The target was the flagellar protein FliO/FliZ from Neptunomonas.

Target sequence: MTWFVLVVIVMAGLGYWNWQKTQDQLQVLRNSSFNITADLKGEPRLVIDSTQRQLALVSPQGYRIIPMSAIVHSEMEFDRGVQIDKNFRIELQLIMSERSAGPVVYENETLARAALEKLHSALR

Starting minibinder sequence: SKEEIEALEELLEEAKERYFDLSALYFKAMREGSPEADEIAYKIRQVKKEMAFILELLEEAIEAEEAN

This is the structural model for those sequences.
């Protein structure tokens, strides 16, 4: 009982710190002249700058800006399960195939598919 | 050669345009429940194969240019 409660508190605290660090990195990104025009969420956080035609992956450790011209295509991936598919994620195929970006993980298929549609619209 | 690289890059850009155009049609067909979605998905897979082939040729052309 007591040990379980301590584990939950520690995990909640770590989750909050990661969220806060991601918010810090988003602020650094905004100060770097990146113009966020769409927030596709995900983990790492996928944000779009349609005005400069670039996107960024934002994590607690930092951010990575990828020009849209470097992206060949993007697809939703998942792991097949017995009754339900899981681990829905978006992969970005870059022009140099050995340098793929991602995965950007989503909680479910609906969120991943919605993000994929918005991503494809922005890349068009 | 530089001309070959430029030609392959143009072909890749044309294929990317088709891919994203098909993607827009696919998402529209899915929202409408249209039976065309399966055919559009097939076309998307074919364009992906085309892009993969172009990328292979482009990587080879770049490596050959760097070696010379």
């Amino acid at each position: 009982m007591t040990w379980f409660v301590l584990v939950v508190i520690v995990m909640a605290g770590l989750g909050y710190w990661n969220w806060q660090k991601t918010q810090d990195q988003l602020q650094v990104l905004r100060n770097s002249s990146f113009n966020i025009t769409a927030d596709l969420k995900g983990e790492p956080r996928l944000v779009i700058d349609s005005t400069q035609r670039q996107l960024a992956l934002v994590s607690p450790q930092g951010y990575r800006i990828i020009p849209m011209s470097a992206i060949v295509h993007s697809e939703m991936e998942f792991d097949r399960g017995v009754q339900i598919d899981k681990n829905f994620r978006i992969e970005l195929q870059l022009i140099m195939s050995e340098r793929s970006a991602g995965p950007v993980v989503y909680e479910n298929e609906t969120l991943a598919r919605a993000a994929l549609e918005k991503l494809h619209s922005a890349l068009r | 050669s530089k001309e070959e690289i430029e030609a392959l890059e143009e072909l890749l850009e044309e294929a990317k345009e088709r891919y994203f155009d098909l993607s827009a049609l696919y998402f529209k067909a899915m929202r409408e429940g249209s039976p065309e979605a399966d055919e559009i998905a097939y076309k998307i897979r074919q364009v992906k194969k085309e892009m993969a082939f172009i990328l292979e040729l482009l990587e080879e052309a770049i490596e050959a240019e760097e070696a010379n």

All structures and binding effects described here were predicted by computation, and none was measured.

## Round 1: Y26W

With Y26W swapped in, the design ended up a stronger predicted binder. On the binder's first helix, both the old tyrosine and the new tryptophan only grazed target R113, but neighbouring F27 now rested against that arginine too. The larger ring may have helped indirectly, by settling its neighbour. W26 was carried forward.

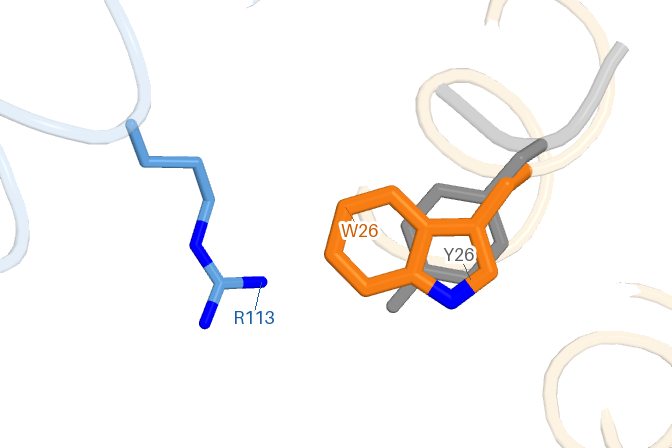
Y26W near target R113, with the old side chain in gray, the new one in orange and target residues in blue. The close-ups each come from a single predicted structure, whose polar contacts are dashed; the description keeps to bonds found in a majority of the models.

## Round 2: Y19N+F27M

For the Y19N+F27M variant, predicted binding strength shrank sharply, and the binder could no longer be placed reliably. Y19, on the first helix, had lain against target H73, E75 and H120 and hydrogen-bonded to E75 and the S74 backbone. F27 had covered target R113, L116 and E117. Asparagine lacks tyrosine's reach and methionine lacks a flat ring, so either could have been responsible. Both were discarded.

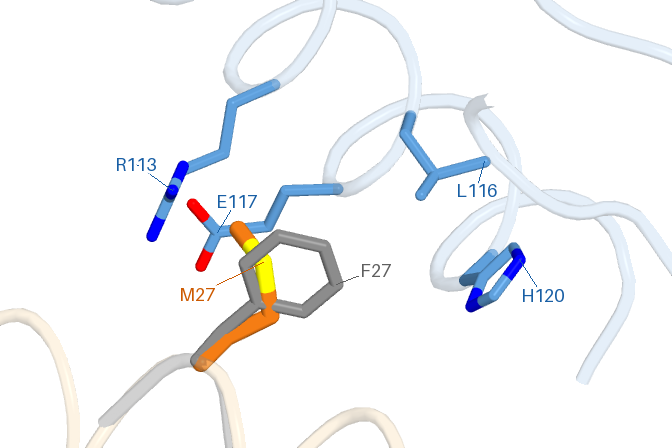
F27M overlaid on the earlier pose, with target R113, L116, E117 and H120.

## Round 3: F20N

The predicted effect of F20N, judged against the best design so far, was a large reduction in binding, with no dependable docking position. F20, on the first helix, had nestled against target H120, L123 and R124. A small polar amide was probably a poor cover for the leucine and the nonpolar parts of its neighbours. F20 stayed.

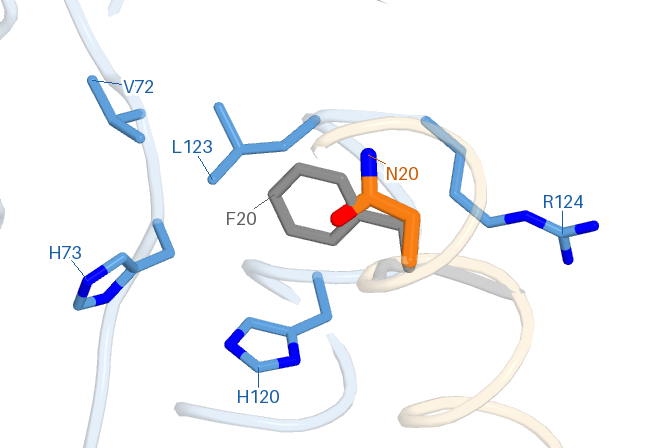
F20N overlaid on the earlier pose, near target H120, L123 and R124.

## Round 4: F20W+K48E

Predicted binding for F20W+K48E seemed far weaker than for the best design so far, and the arrangement of the complex became uncertain. Tryptophan may have been too bulky for the site that F20 filled. On the binder's second helix, K48 had touched target E75, so glutamate there could have set like charges side by side. The pair was dropped with neither cause isolated.

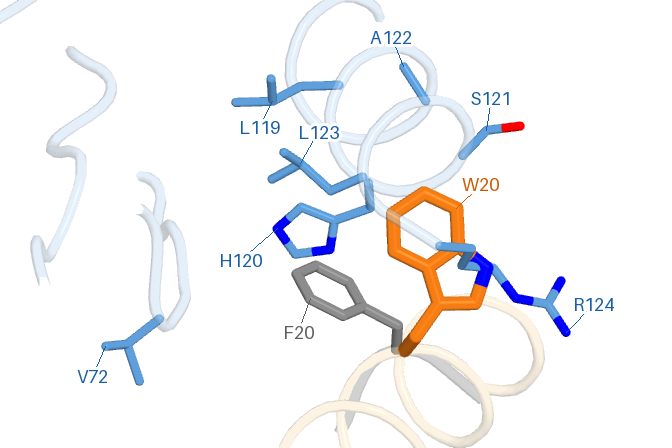
F20W overlaid on the earlier pose, near target H120, L123 and R124.

## Round 5: F20W+K48Y

Under F20W+K48Y, modelled binding deteriorated severely, again without a trustworthy placement. Tyrosine put no negative charge beside target E75, so repulsion could not account for both this round and the previous one. The shared tryptophan was a suspect, but both variants also removed the binder's positive charge at 48. Neither substitution was kept.

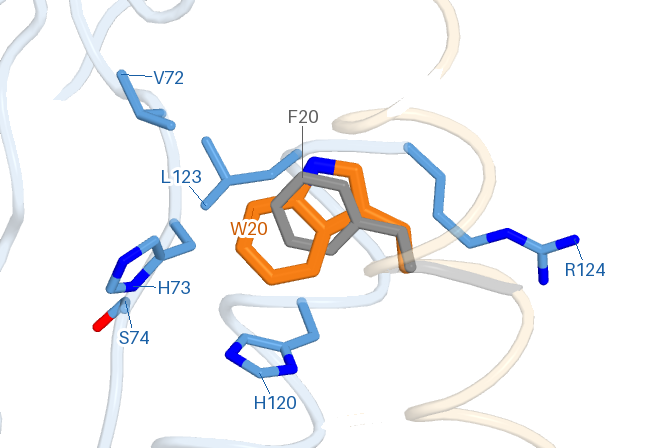
F20W overlaid on the earlier pose, with target V72, H73, H120, L123 and R124.

## Round 6: K16T+M51K

The binder received K16T+M51K, and the predicted outcome was a steep decline, with no clear binding mode. K16, on the first helix, had hydrogen-bonded to the target's I71 backbone and leaned on V72. M51, on the second, had met target V72 and H73. Threonine was probably too short for that hydrogen bond, while lysine brought charge to a largely nonpolar contact. Both were set aside.

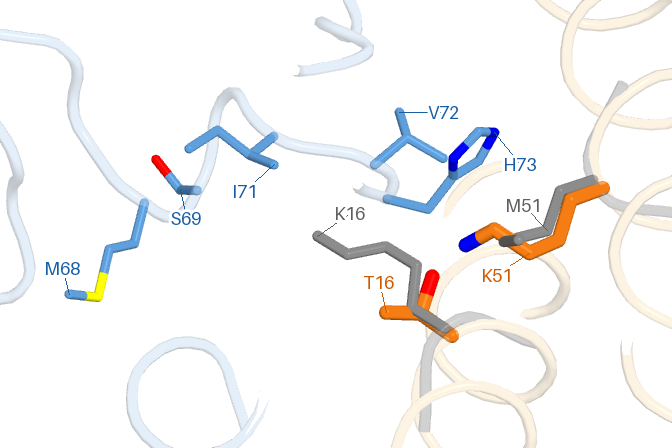
K16T+M51K overlaid on the earlier pose, near target I71, V72 and H73.

## Round 7: K48R+E59H

Swapping in K48R+E59H gave a stronger predicted binder. Where K48 had simply touched target E75, arginine formed a salt bridge with it and also lay against H73, contacts that suit its broad, charged tip. Further along the second helix, E59 had lacked a steady partner, whereas histidine hydrogen-bonded to the target's I95 backbone.

Binder L12, L55 and L58 also gained contacts with target V72, Q93 and I95, respectively. The credit could not be divided, and both substitutions were carried forward.

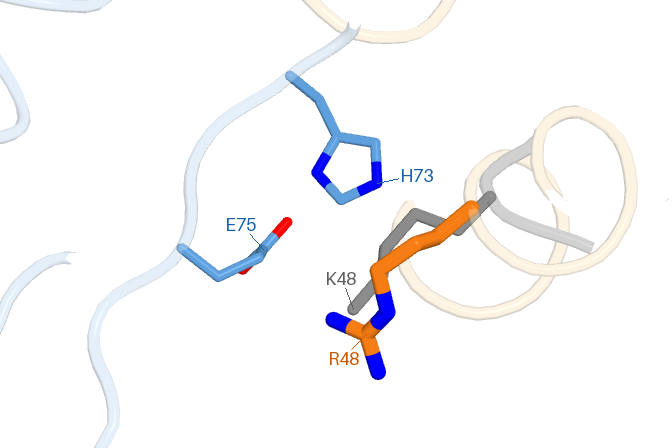
K48R beside target H73 and E75.

## Round 8: F20L

For the F20L variant, predicted binding strength persisted at about the same level. Leucine kept phenylalanine's contacts with target H120, L123 and R124, and the binder backbone at this position gained a hydrogen bond to R124. Set beside F20N, this suggested that the site needed nonpolar bulk but not necessarily a ring. With no clear gain, F20 remained.

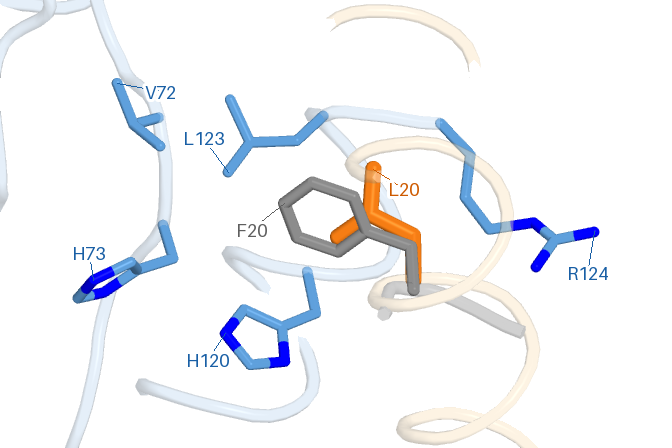
F20L beside target H120, L123 and R124.

## Round 9: F20L+L55V

The computed effect of F20L+L55V on binding was an improvement. L20 behaved as in the previous round, where it had been neutral alone, which pointed to L55V as the source of the gain.

The contacts did not explain it. On the second helix, L55 had reached target V72, Q93 and I95, while valine met only V72, and binder L12 lost its own contact with V72. This variant became the best design so far.

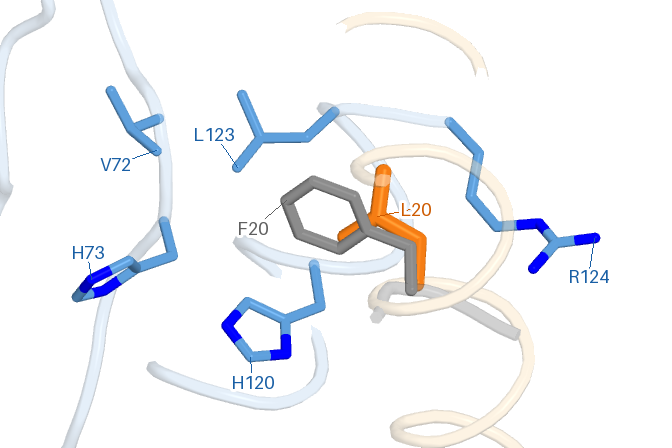
F20L with target V72, H73, H120, L123 and R124.

## Round 10: F27M+V55I

Predicted binding for F27M+V55I seemed much weaker than for the best design so far, and the binder's position was unresolved. As in round 2, methionine replaced the ring spanning target R113, L116 and E117, which added to the suspicion that the ring mattered. Isoleucine might also have fitted less well than valine against target V72. Neither was retained.

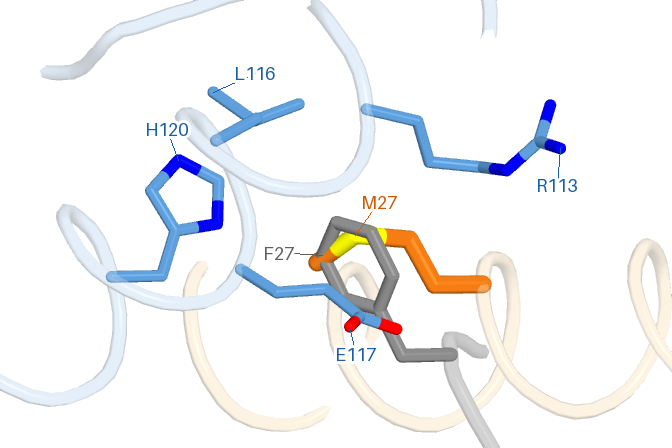
F27M near target R113, L116, E117 and H120.

## Round 11: R48H

With R48H, modelled binding deteriorated greatly. Histidine still lay against target H73 and E75, but the salt bridge to E75 gave way to a hydrogen bond. Because histidine is shorter and mostly uncharged at neutral pH, this single substitution suggested that the site favored a long, positive side chain. R48 stayed.

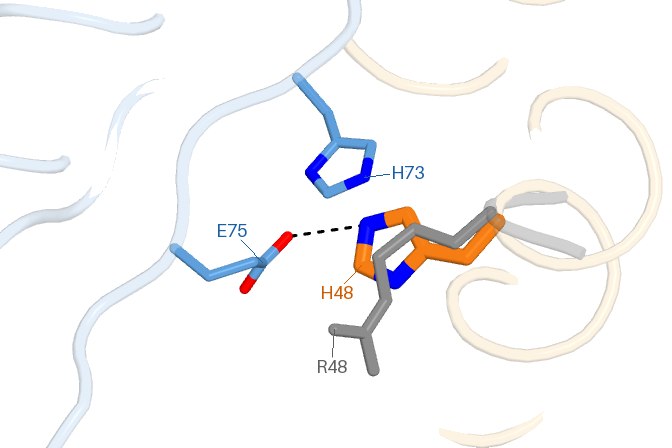
R48H beside target H73 and E75.

## Round 12: D21Y+R31K

The next change was D21Y+R31K, and predicted binding fell heavily, leaving no credible model of the complex. Both first-helix residues had formed salt bridges, D21 with target R124 and R31 with target E117. Tyrosine removed the negative charge, while lysine kept the positive one but offered less reach and fewer hydrogen-bonding options. Their effects could not be separated, and both were discarded.

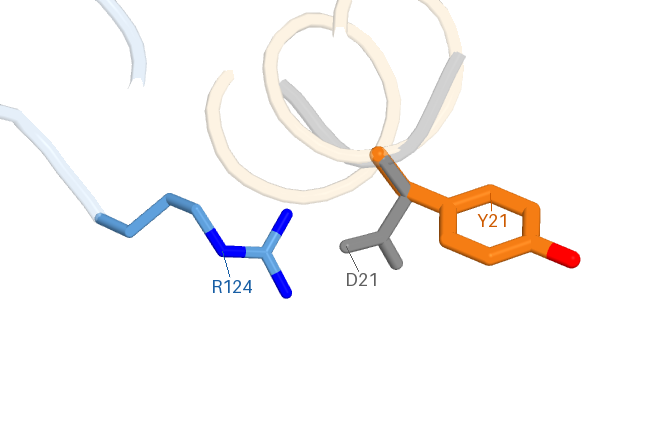
D21Y overlaid on the earlier pose, near target R124.

## Round 13: R31K+R48E

With R31K+R48E swapped in, the design ended up a far weaker predicted binder whose placement was in doubt. Glutamate at 48 would turn the attraction to target E75 into repulsion, a reading consistent with R48H. R31K might also have weakened the pairing with target E117, but it was not tested alone. Both arginines were kept.

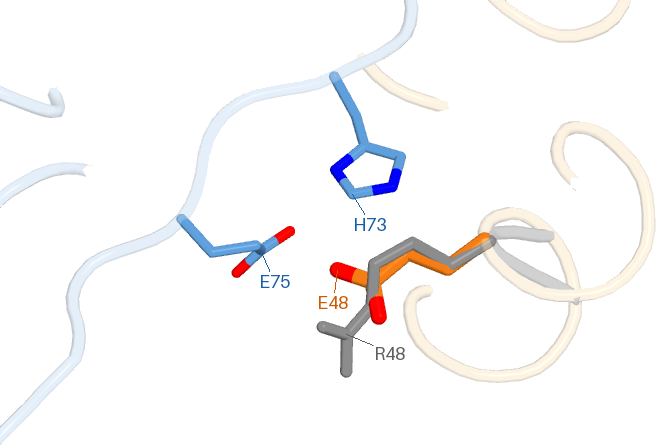
R48E overlaid on the earlier pose, near target H73 and E75.

## Round 14: L12Y+I44N

For L12Y+I44N, computed binding strength was essentially unchanged. On the first helix, tyrosine kept L12's contact with target I95 and extended to V72. On the second, position 44 only brushed target E75, whether isoleucine or asparagine.

Binder Y19 gained a hydrogen bond to target H120, and V55 reached I95, but binder K16 stopped touching V72 and I62 lost M96. These shifts may have cancelled out, and the variant was not adopted.

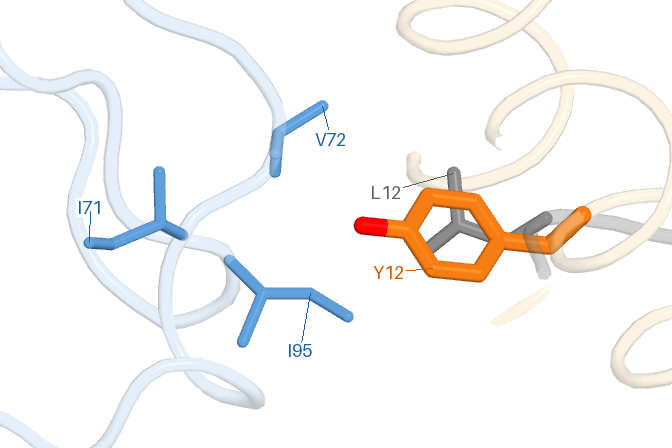
L12Y near target I71, V72 and I95.

## Round 15: K16Y+F27K

The predicted effect of K16Y+F27K was a major reduction in binding, and no reliable complex emerged. Tyrosine removed the amine that had hydrogen-bonded to the target's I71 backbone. Lysine at 27 replaced a ring with a positive charge near target L116 and R113. Either change could have been costly, and neither went forward.

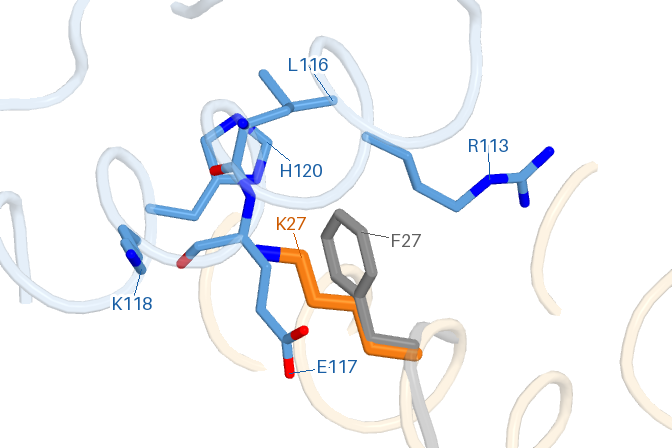
F27K overlaid on the earlier pose, near target R113, L116 and E117.

## Round 16: R31E+H59E

Predicted binding for R31E+H59E seemed weaker than for the best design so far. Glutamate at 31 lost the salt bridge to target E117, as expected for like charges, and found no lasting partner. Glutamate at 59 touched target M96 but gave up the hydrogen bond to the I95 backbone, and binder L12 also lost I95. Either site could have contributed, and the pair was dropped.

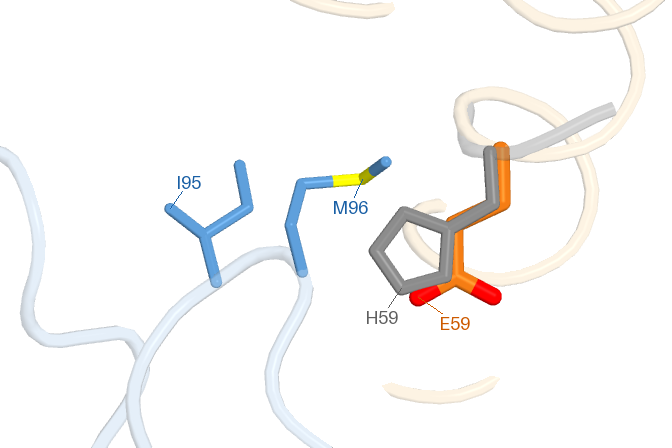
H59E near target I95 and M96.

## Round 17: M51I+H59E

Under M51I+H59E, modelled binding deteriorated. The shorter, branched isoleucine kept target V72 but no longer reached H73, which binder R48 also stopped touching. E59 again traded the I95 hydrogen bond for contact with target M96, and binder L12 again lost I95. The repetition implicated H59E without clearing M51I, and neither was kept.

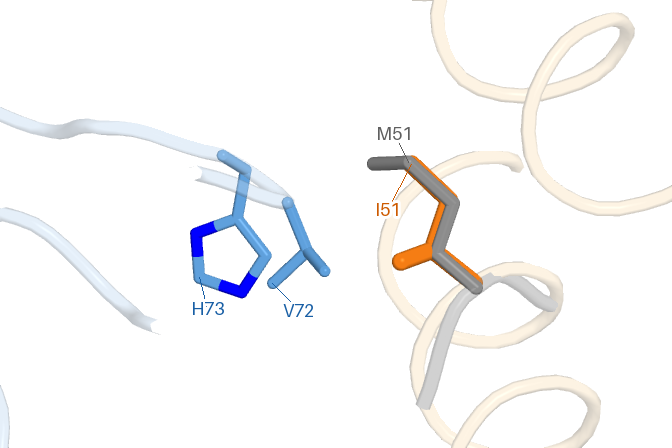
M51I beside target V72 and H73.

## Round 18: L20Y+H59E

The binder was given L20Y+H59E, and the predicted outcome was a large decline. Tyrosine still met target H120, L123 and R124, but the backbone hydrogen bond to R124 vanished. H59E came with the same losses around target I95 as before.

The drop exceeded those of the other H59E variants, hinting that tyrosine was itself unwelcome. Since phenylalanine had been tolerated, the extra hydroxyl was a plausible cause. Both substitutions were discarded.

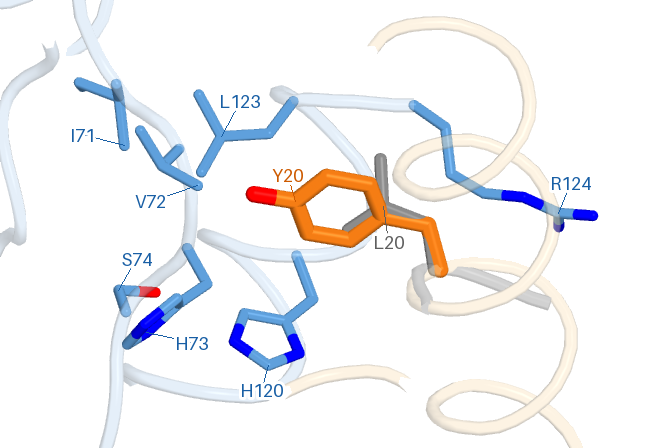
L20Y near target H120, L123 and R124.

## Round 19: Y19K

Swapping in Y19K left a much weaker predicted binder with no well-defined position on the target. Lysine could in principle have paired with target E75, but it lacked the ring that lay against H73 and H120 and the hydroxyl suited to the S74 backbone and E75. This single substitution suggested that complementary charge could not replace tyrosine's shape and hydrogen bonding. Y19 stayed.

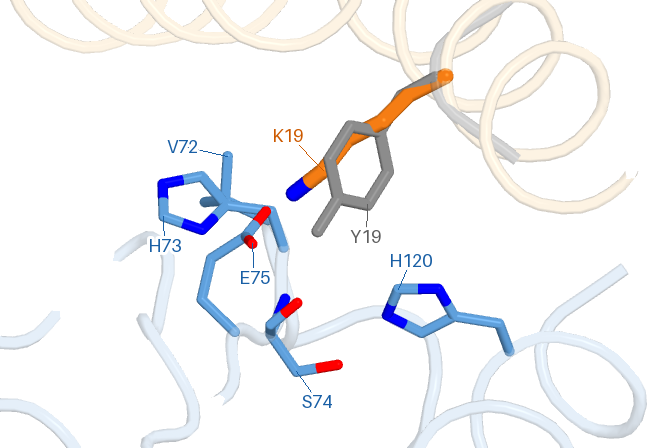
Y19K overlaid on the earlier pose, near target H73, S74, E75 and H120.

## The resulting design and the target's preferences

The best design overall came from round 9 and carried F20L+Y26W+K48R+L55V+E59H. It was predicted to bind far better than the starting design, with a confidently modelled interface.

Final sequence: SKEEIEALEELLEEAKERYLDLSALWFKAMREGSPEADEIAYKIRQVRKEMAFIVELLHEAIEAEEAN

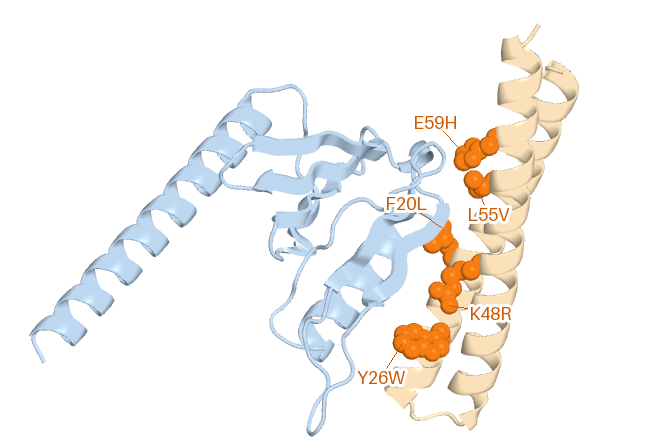
The final complex, with the target in pale blue, the binder in pale orange and side chains that differ from the start as orange spheres.

On the binder's first helix, the predictions favored tyrosine at 19, bridging the target's H73–E75 strand and H120, and leucine or phenylalanine at 20, against H120, L123 and R124. They also favored tryptophan at 26, near target R113. Less firmly, because these positions changed only alongside others, they supported phenylalanine at 27 over target L116, lysine at 16 for the I71 backbone, and salt bridges from binder D21 to R124 and binder R31 to E117.

On the second helix, the predictions favored arginine at 48 for target E75 and compact valine at 55 for V72. Paired substitutions also supported methionine at 51, against target V72 and H73, and histidine at 59, donating a hydrogen bond to the I95 backbone. Binder positions 12 and 44 appeared more forgiving.

The clearest things to avoid were lysine at 19, asparagine at 20 and histidine at 48, each predicted to be very costly alone. The paired results also argued against tryptophan or tyrosine at 20, losing the ring at 27, and glutamate at 31, 48 or 59. Overall, the predictions favored well-fitted nonpolar and aromatic side chains supported by matched charges, and additional contacts did not by themselves make a better design.